User: The target is a DUF4265 domain-containing protein from Niveispirillum sp. SYP-B3756: MKLMIVELAEGAPQLGREGLWVRHLVDNVYVLDNIPFYAYGIACNDEVYAEPVGSDLVFKGIRGRKGHSVYRVAFDMENLDSPNDINEFLENIKNFGCSFEGCDGRLFAIDVPLGVDVHSLYKYFQNGEDKGLWEFEEGHYGTRS

The starting design is a 75-residue minibinder: RRPDEKVRLSDDAILYIYLDEEREVIELEVETSQGSVRYVYTENSGIVIVGPGVTLSEEDLQKALEAAEAFAARQ

Backbone model:
């Protein structure tokens, strides 16, 4: 696996660059192999163009999509009833058929494969935000195209 | 996993440096009282975030960059 550098949008945290793990496919085409936390418009299993810039591999665009969506959920630790709120969230994510990556129980990135009921998942995210348990955002909405 | 180097950045932040020879990267982890954050260091890009984490102060981030540069120079 190789690290690909993605330049982030204006206002992004910490130096404006995110590193994402990719597998080489062919020529300058790679497959994304981890869930983006900060980048928008890129999702797991996307086929991407990337080029060397100095010693770095730098993202240059999307070649093809595999229908994955990406969401991020940031817990409001002051409004949790108990640590079980986070555990219940993670169980629900797995039950939807999604995978996740997270740090310190506060911020999670959610990979939504093609075939998951993303409408019901969105309602679940919205319900938690309405209750003050977290804020969420959509990093990418995936469709088969 | 044991770090290859441990550096105190401030009263609240400790940097751990890992040489990942399989991936050919220098990995950084900074632990603070509010949580952790992970980076990779490259000569061309400097510090690049590689997952969710806390936001470091500019001072701690600059110190982490300097420590990573010094570590890389010894490799």
């Amino acid at each position: 696996m190789k690290l690909m550098i993605v330049e982030l949008a204006e206002g992004a945290p910490q130096l404006g660059r995110e590193g994402l793990w990719v597998r080489h496919l062919v020529d300058n085409v790679y497959v994304l192999d981890n869930i983006p936390f900060y980048a928008y418009g890129i999702a797991c299993n996307d086929e991407v163009y990337a080029e060397p810039v100095g010693s770095d591999l730098v993202f240059k665009g999307i070649r093809g999509r595999k229908g994955h969506s990406v969401y991020r959920v940031a817990f409001d630790m002051e409004n949790l009833d108990s640590p079980n709120d986070i555990n219940e969230f993670l169980e629900n994510i797995k039950n939807f058929g999604c995978s996740f990556e997270g740090c310190d129980g506060r911020l999670f990135a959610i990979d939504v494969p093609l075939g998951v009921d993303v409408h019901s998942l969105y309602k679940y995210f919205q319900n938690g935000e309405d209750k003050g348990l977290w804020e969420f955002e959509e990093g990418h909405y995936g469709t088969r195209s | 996993r044991r770090p290859d180097e441990k550096v105190r950045l401030s009263d609240d932040a400790i940097l751990y440096i890992y040489l990942d020879e399989e991936r050919e990267v220098i990995e950084l982890e900074v632990e603070t009282s509010q949580g952790s954050v992970r980076y990779v260091y490259t000569e061309n890009s400097g510090i690049v975030i590689v997952g969710p984490g806390v936001t470091l102060s500019e001072e701690d981030l600059q110190k982490a960059l300097e420590a990573a540069e010094a570590f890389a120079a010894r490799q």

Where do they meet?

Reply: The site spans target strands bearing Leu3, Ile5, Arg17 to Gly19, Trp21, Asp56 and Leu107, and loops bearing Gln14, Leu15, Phe37, Tyr38, Ser55 and Gly102 to Asp104. All structures and outcomes here are computed, and real binding may differ. Each design makes swaps in the parent, the best binder so far.

User: The binder's strand residue Ser36 hydrogen-bonds to target Asp104. Assess whether S36T damages binding.

Reply: It doesn't; predicted binding is stable. Threonine keeps a hydroxyl and the same bonds. The parent stays.

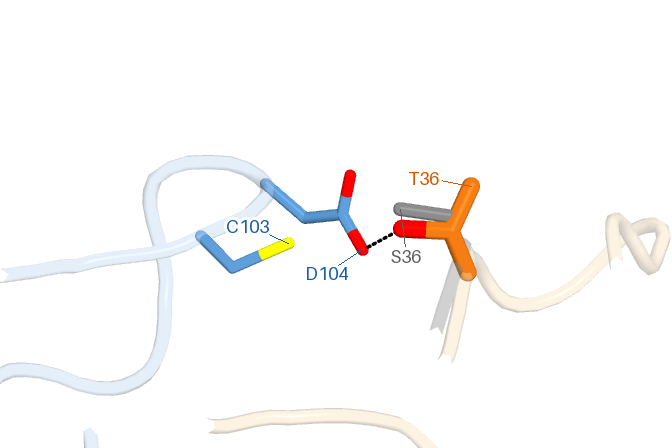
S36T near target Cys103 and Asp104, with the old side chain gray, the new orange and target residues blue. Here and below, any dashes link polar atoms that lie close in one sampled model; the text goes by what most predictions agree on, which may be fewer bonds.

User: Strand residue Ile47 rests against target Leu15. Could I47Y cost the binder some grip?

Reply: Yes, the predicted grip loosens. Tyr47 gains a backbone hydrogen bond to target Arg17 but leaves Leu15, and packing on target Trp21 disappears. The ring may be too bulky.

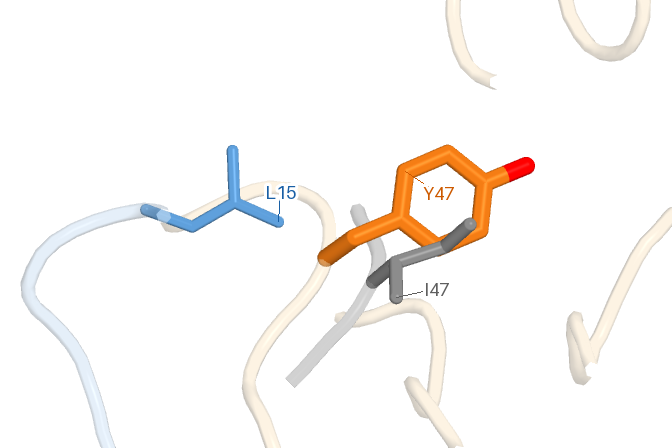
I47Y beside target Leu15.

User: The binder's loop residue Gly51 grazes target Phe37 and Tyr38. Would G51A change binding?

Reply: Yes, it is predicted to weaken. Ala51 only brushes target Cys103, while binder Pro52 shifts from target Gly102 and Cys103 to Tyr38. Even a methyl seems to disturb this loop.

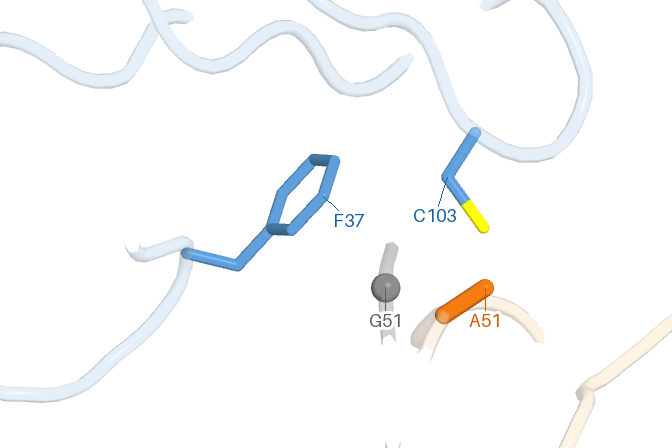
G51A with target Phe37 and Cys103.

User: Binder Val48, on a strand, contacts target Ile5, Arg17 and Glu18; loop residue Gly53 skims target Tyr38. Would dropping V48Y with G53S mean missing a better binder?

Reply: No, predicted binding declines sharply, and the model cannot place the binder reliably. Tyrosine may overfill valine's space, but neither swap is isolated.

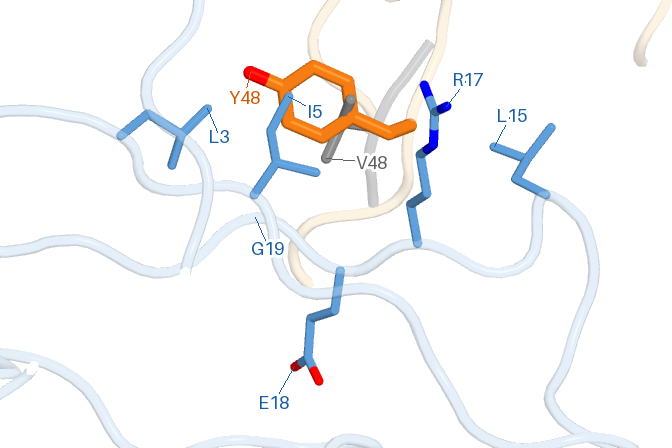
V48Y among target Leu3, Ile5, Leu15, Arg17, Glu18 and Gly19.

User: The binder's loop residue Pro52 lies against target Phe37, Gly102, Cys103 and Leu107. Does P52S weaken the interaction?

Reply: No, the predicted interaction tightens, and this becomes the parent. Ser52 keeps Phe37 and Leu107, while binder Val40 reaches target Trp21 and binder Ile49 reaches target Gln14. Removing the rigid ring may let the loop settle better.

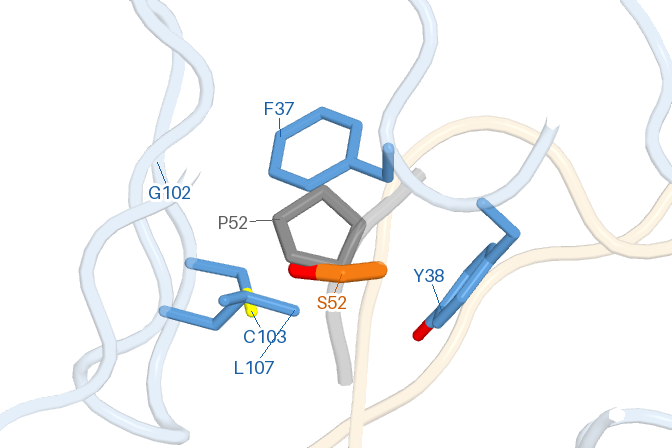
P52S with target Phe37, Tyr38, Gly102, Cys103 and Leu107.

User: Glu43, in another binder loop, brushes target Ser55. Assess whether E43Q damages binding.

Reply: It doesn't; computed binding holds steady. Glutamine brushes Ser55 too, so the charge looks dispensable. The parent stays.

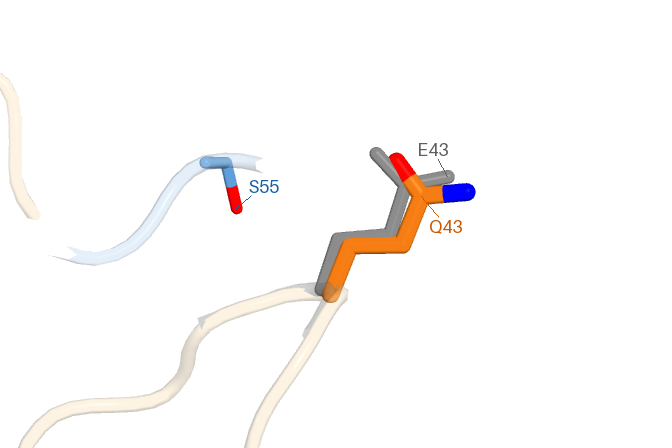
E43Q beside target Ser55.

User: Could E43L, at that same light contact, cost some grip?

Reply: Yes, the predicted grip loosens greatly. Leucine still skims Ser55, and binder Ile49 loses target Gln14. Contacts hardly explain so large a drop; the position may prefer a polar group.

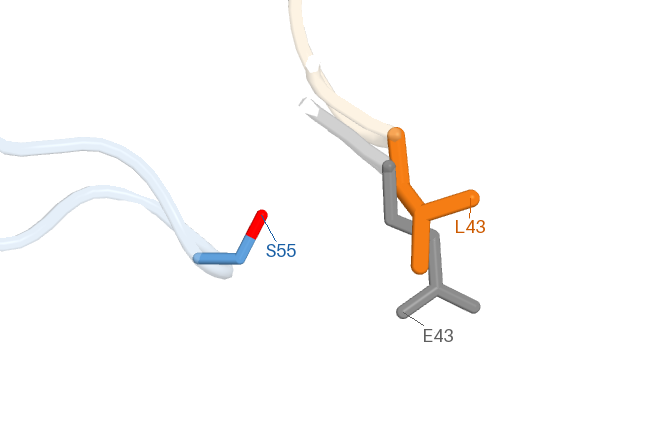
E43L beside target Ser55.

User: The binder's loop residue Gln34 has no steady partner, and Ile47 rests on target Leu15. Would Q34E with I47L bind any differently?

Reply: Yes, more strongly in the prediction, and both enter the parent. Glu34 also lacks a partner, and Leu47 only grazes Leu15. The contacts don't explain the gain, and neither swap can take sole credit.

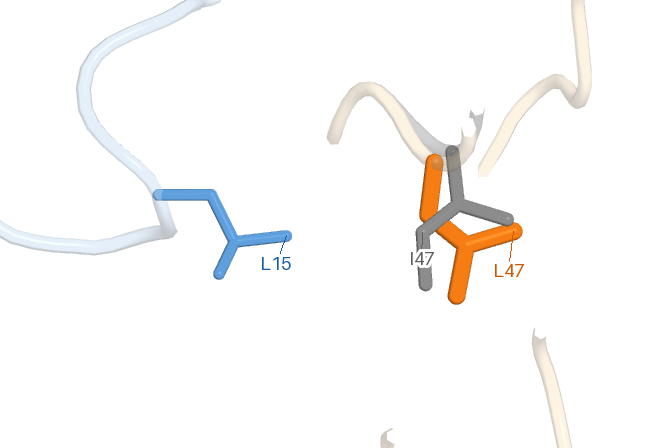
I47L beside target Leu15.

User: Binder Leu47 now grazes target Leu15, and Gly51 skims target Phe37 and Tyr38. Would skipping L47I with G51A mean missing a better binder?

Reply: No, predicted binding falls steeply. Ile47 regains Leu15 and Ala51 meets target Phe37 and Cys103, but binder Ser52 leaves target Phe37 and Leu107. Alanine may displace the loop again, though the reversal at 47 could contribute.

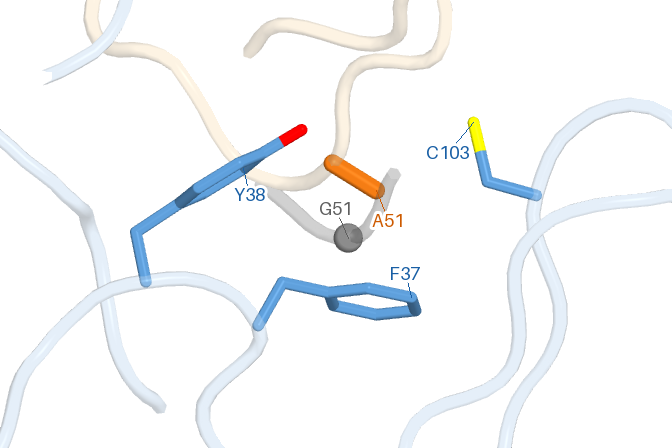
G51A with target Phe37, Tyr38 and Cys103.

User: Binder Glu43 brushes target Ser55; strand residue Ser45 contacts target Arg17 and hydrogen-bonds to Asp56. Does E43V with S45Q weaken the interaction?

Reply: Yes, greatly, in the model. Val43 has no steady contact. Gln45 bonds to Arg17 and touches target Ile5, but binder positions 42, 44 and 45 all lose their bonds to Asp56. That loss or the nonpolar valine could be responsible.

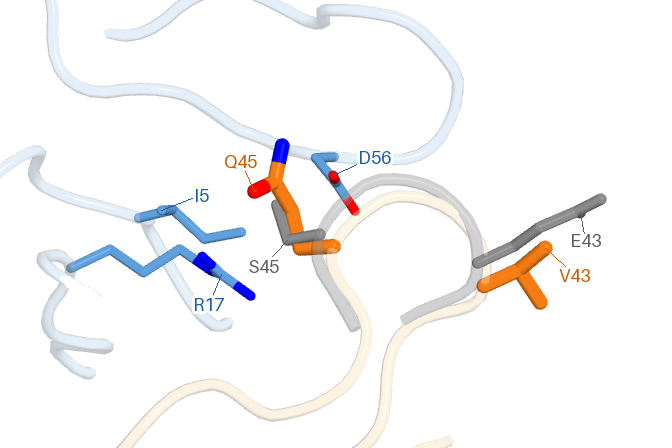
S45Q and E43V with target Ile5, Arg17 and Asp56.

User: Binder Ser52 sits against target Phe37 and Leu107. Assess whether S52P damages binding.

Reply: It does; predicted binding suffers. Proline recovers target Gly102 and Cys103, but binder Val40 leaves target Trp21, and binder Ile49 and Gly53 lose target Gln14. Serine's advantage probably lies in how its neighbors sit.

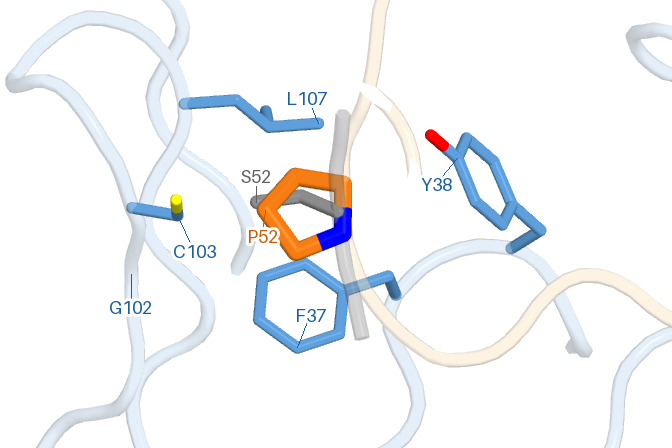
S52P with target Phe37, Tyr38, Gly102, Cys103 and Leu107.

User: Binder Ile49 contacts target Gln14 and Tyr38 and pairs its backbone with Gly19; binder Gly51 skims target Phe37 and Tyr38. Could I49M with G51E cost some grip?

Reply: Yes, the predicted grip is far looser. Met49 keeps Gly19 and Tyr38 but loses Gln14. Glu51 touches Phe37 and bonds to the target backbone at Gly102 and Cys103, yet binder Gly53 loses its Gln14 bond. The loop may be displaced, with either swap contributing.

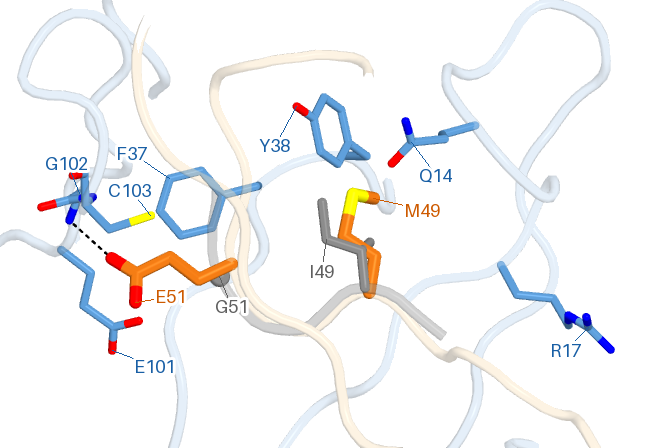
I49M and G51E with target Gln14, Arg17, Phe37, Tyr38, Glu101, Gly102 and Cys103.

User: Would L47R with G51I, replacing the binder's light contacts with target Leu15, Phe37 and Tyr38, change binding?

Reply: Yes, it is predicted to be far weaker, with no dependable bound arrangement. Arginine might be repelled by target Arg17, or isoleucine might crowd the loop.

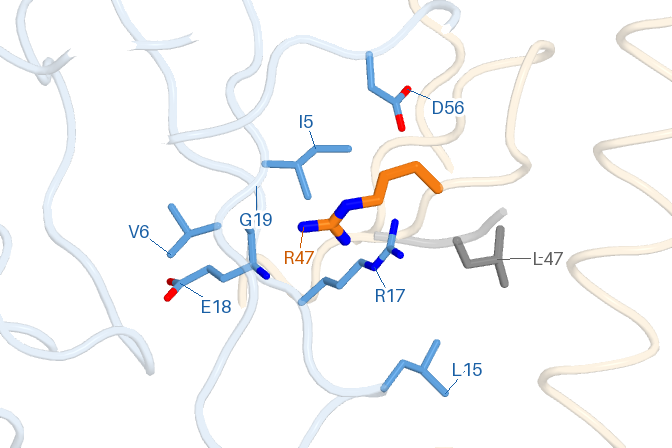
L47R laid onto the parent's pose, with target Ile5, Val6, Leu15, Arg17, Glu18, Gly19 and Asp56.

User: The binder's loop residue Asn44 touches and hydrogen-bonds to target Asp56. Would dropping N44A mean missing a better binder?

Reply: No, it is expected to bind about the same, so the parent stays. Ala44 makes a backbone bond to target Ser55, and binder Thr42 and Ser45 still hold Asp56, which may make the amide unnecessary.

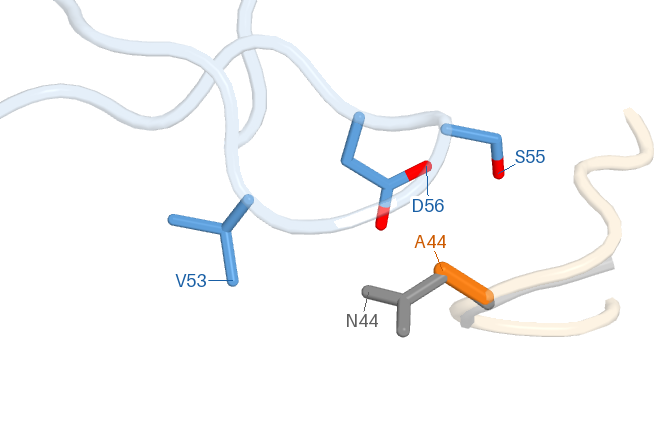
N44A with target Val53, Ser55 and Asp56.

User: The binder's strand residue Val40 nestles against target Leu3 and Trp21. Does V40Q weaken the interaction?

Reply: Yes, the modelled interaction is much weaker. Gln40 keeps Leu3, but both it and binder Val25 lose Trp21. A polar amide probably suits this greasy patch poorly.

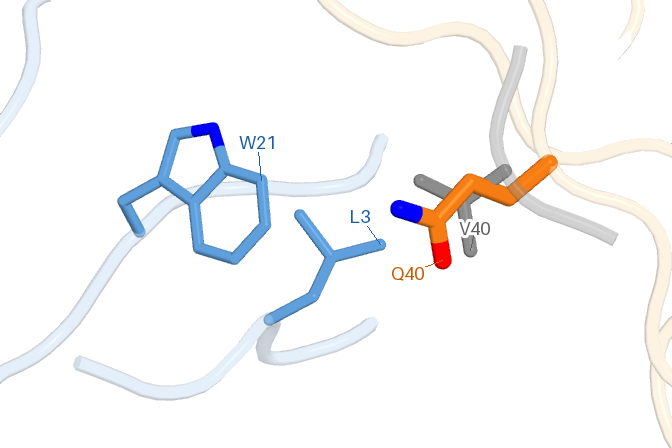
V40Q with target Leu3 and Trp21.

User: Binder Gly51 skims target Phe37 and Tyr38, and Ser52 contacts target Phe37 and Leu107. Assess whether G51K with S52P damages binding.

Reply: It does; predicted binding suffers. Lys51 meets target Cys103 and Pro52 adds Tyr38, but binder Ile49 and Gly53 lose target Gln14. Proline alone does that too, so lysine's share is unclear.

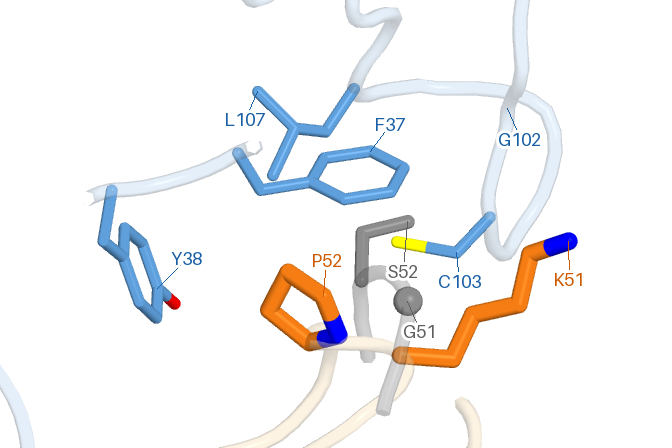
S52P and G51K with target Phe37, Tyr38, Gly102, Cys103 and Leu107.

User: Binder Glu43 brushes target Ser55, and loop residue Val50 covers target Gly19. Could E43V with V50G cost some grip?

Reply: Yes, much of the predicted grip goes. Neither new residue makes steady contact, and binder Val40 leaves target Trp21. Removing valine may leave a gap, though a nonpolar residue at 43 is also suspect.

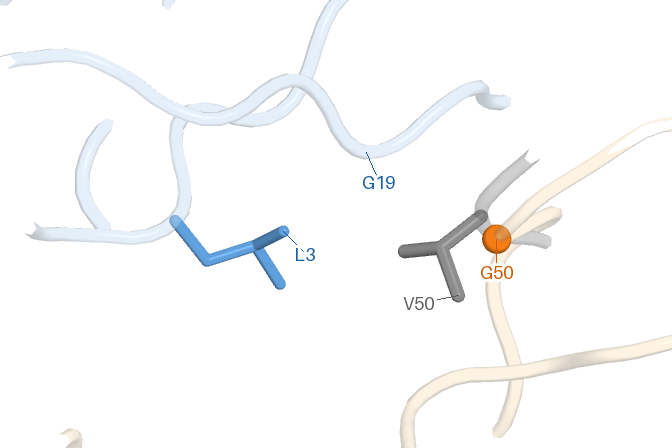
V50G with target Leu3 and Gly19.

User: The binder's loop residue Arg23 lies against target Trp21, and strand residue Thr42 hydrogen-bonds to target Asp56. Would R23I with T42E bind any differently?

Reply: Yes, far more weakly in the prediction. Ile23 keeps Trp21, while Glu42 puts a negative charge beside Asp56. Repulsion is the likelier cause, although the swaps aren't separated.

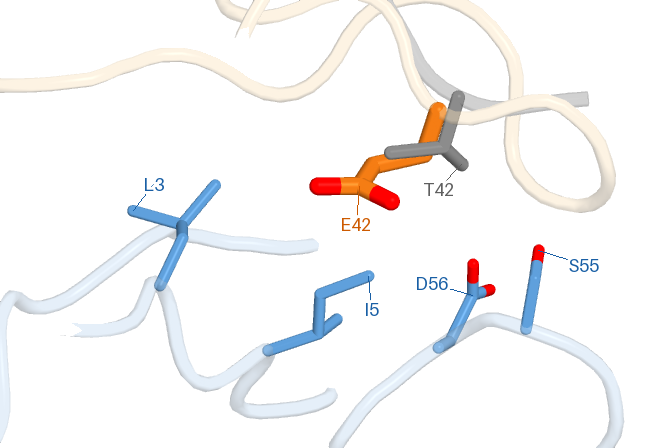
T42E with target Leu3, Ile5, Ser55 and Asp56.

User: Which design is best overall, and what does this target want?

Reply: The best carries Q34E, I47L and P52S, and is predicted to bind far better than the start: RRPDEKVRLSDDAILYIYLDEEREVIELEVETSEGSVRYVYTENSGLVIVGSGVTLSEEDLQKALEAAEAFAARQ

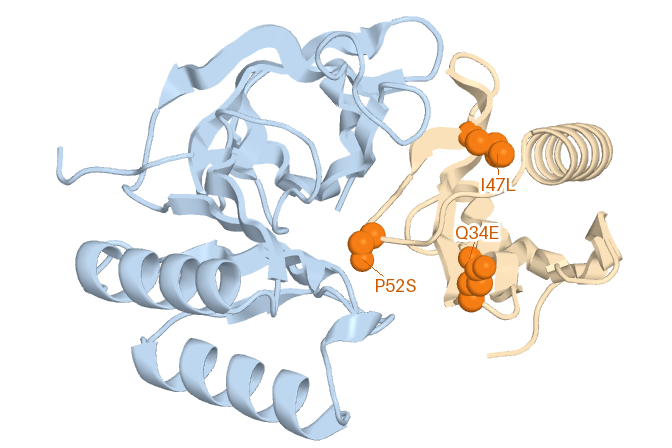
The final complex, with the target pale blue, the binder pale orange and the changed side chains as orange spheres.

The predictions favor a binder strand paired with target Gly19 through Ile49, amid compact hydrophobic side chains. Binder Val40 covers target Leu3 and Trp21, Val48 meets target Ile5, Arg17 and Glu18, and Val50 covers Gly19. Small hydroxyl residues suit the target's aspartates: binder Thr42 and Ser45 at Asp56, and serine or threonine at 36 for Asp104. Binder position 44 tolerates alanine.

They also favor glycine at binder position 51, serine over proline at 52, a polar residue at 43, and Glu34 together with Leu47. Avoid glutamine at 40, leucine at 43, tyrosine at 47 and added bulk at 51. On the less certain evidence of paired swaps, avoid a large ring at 48 and negative charge beside target Asp56.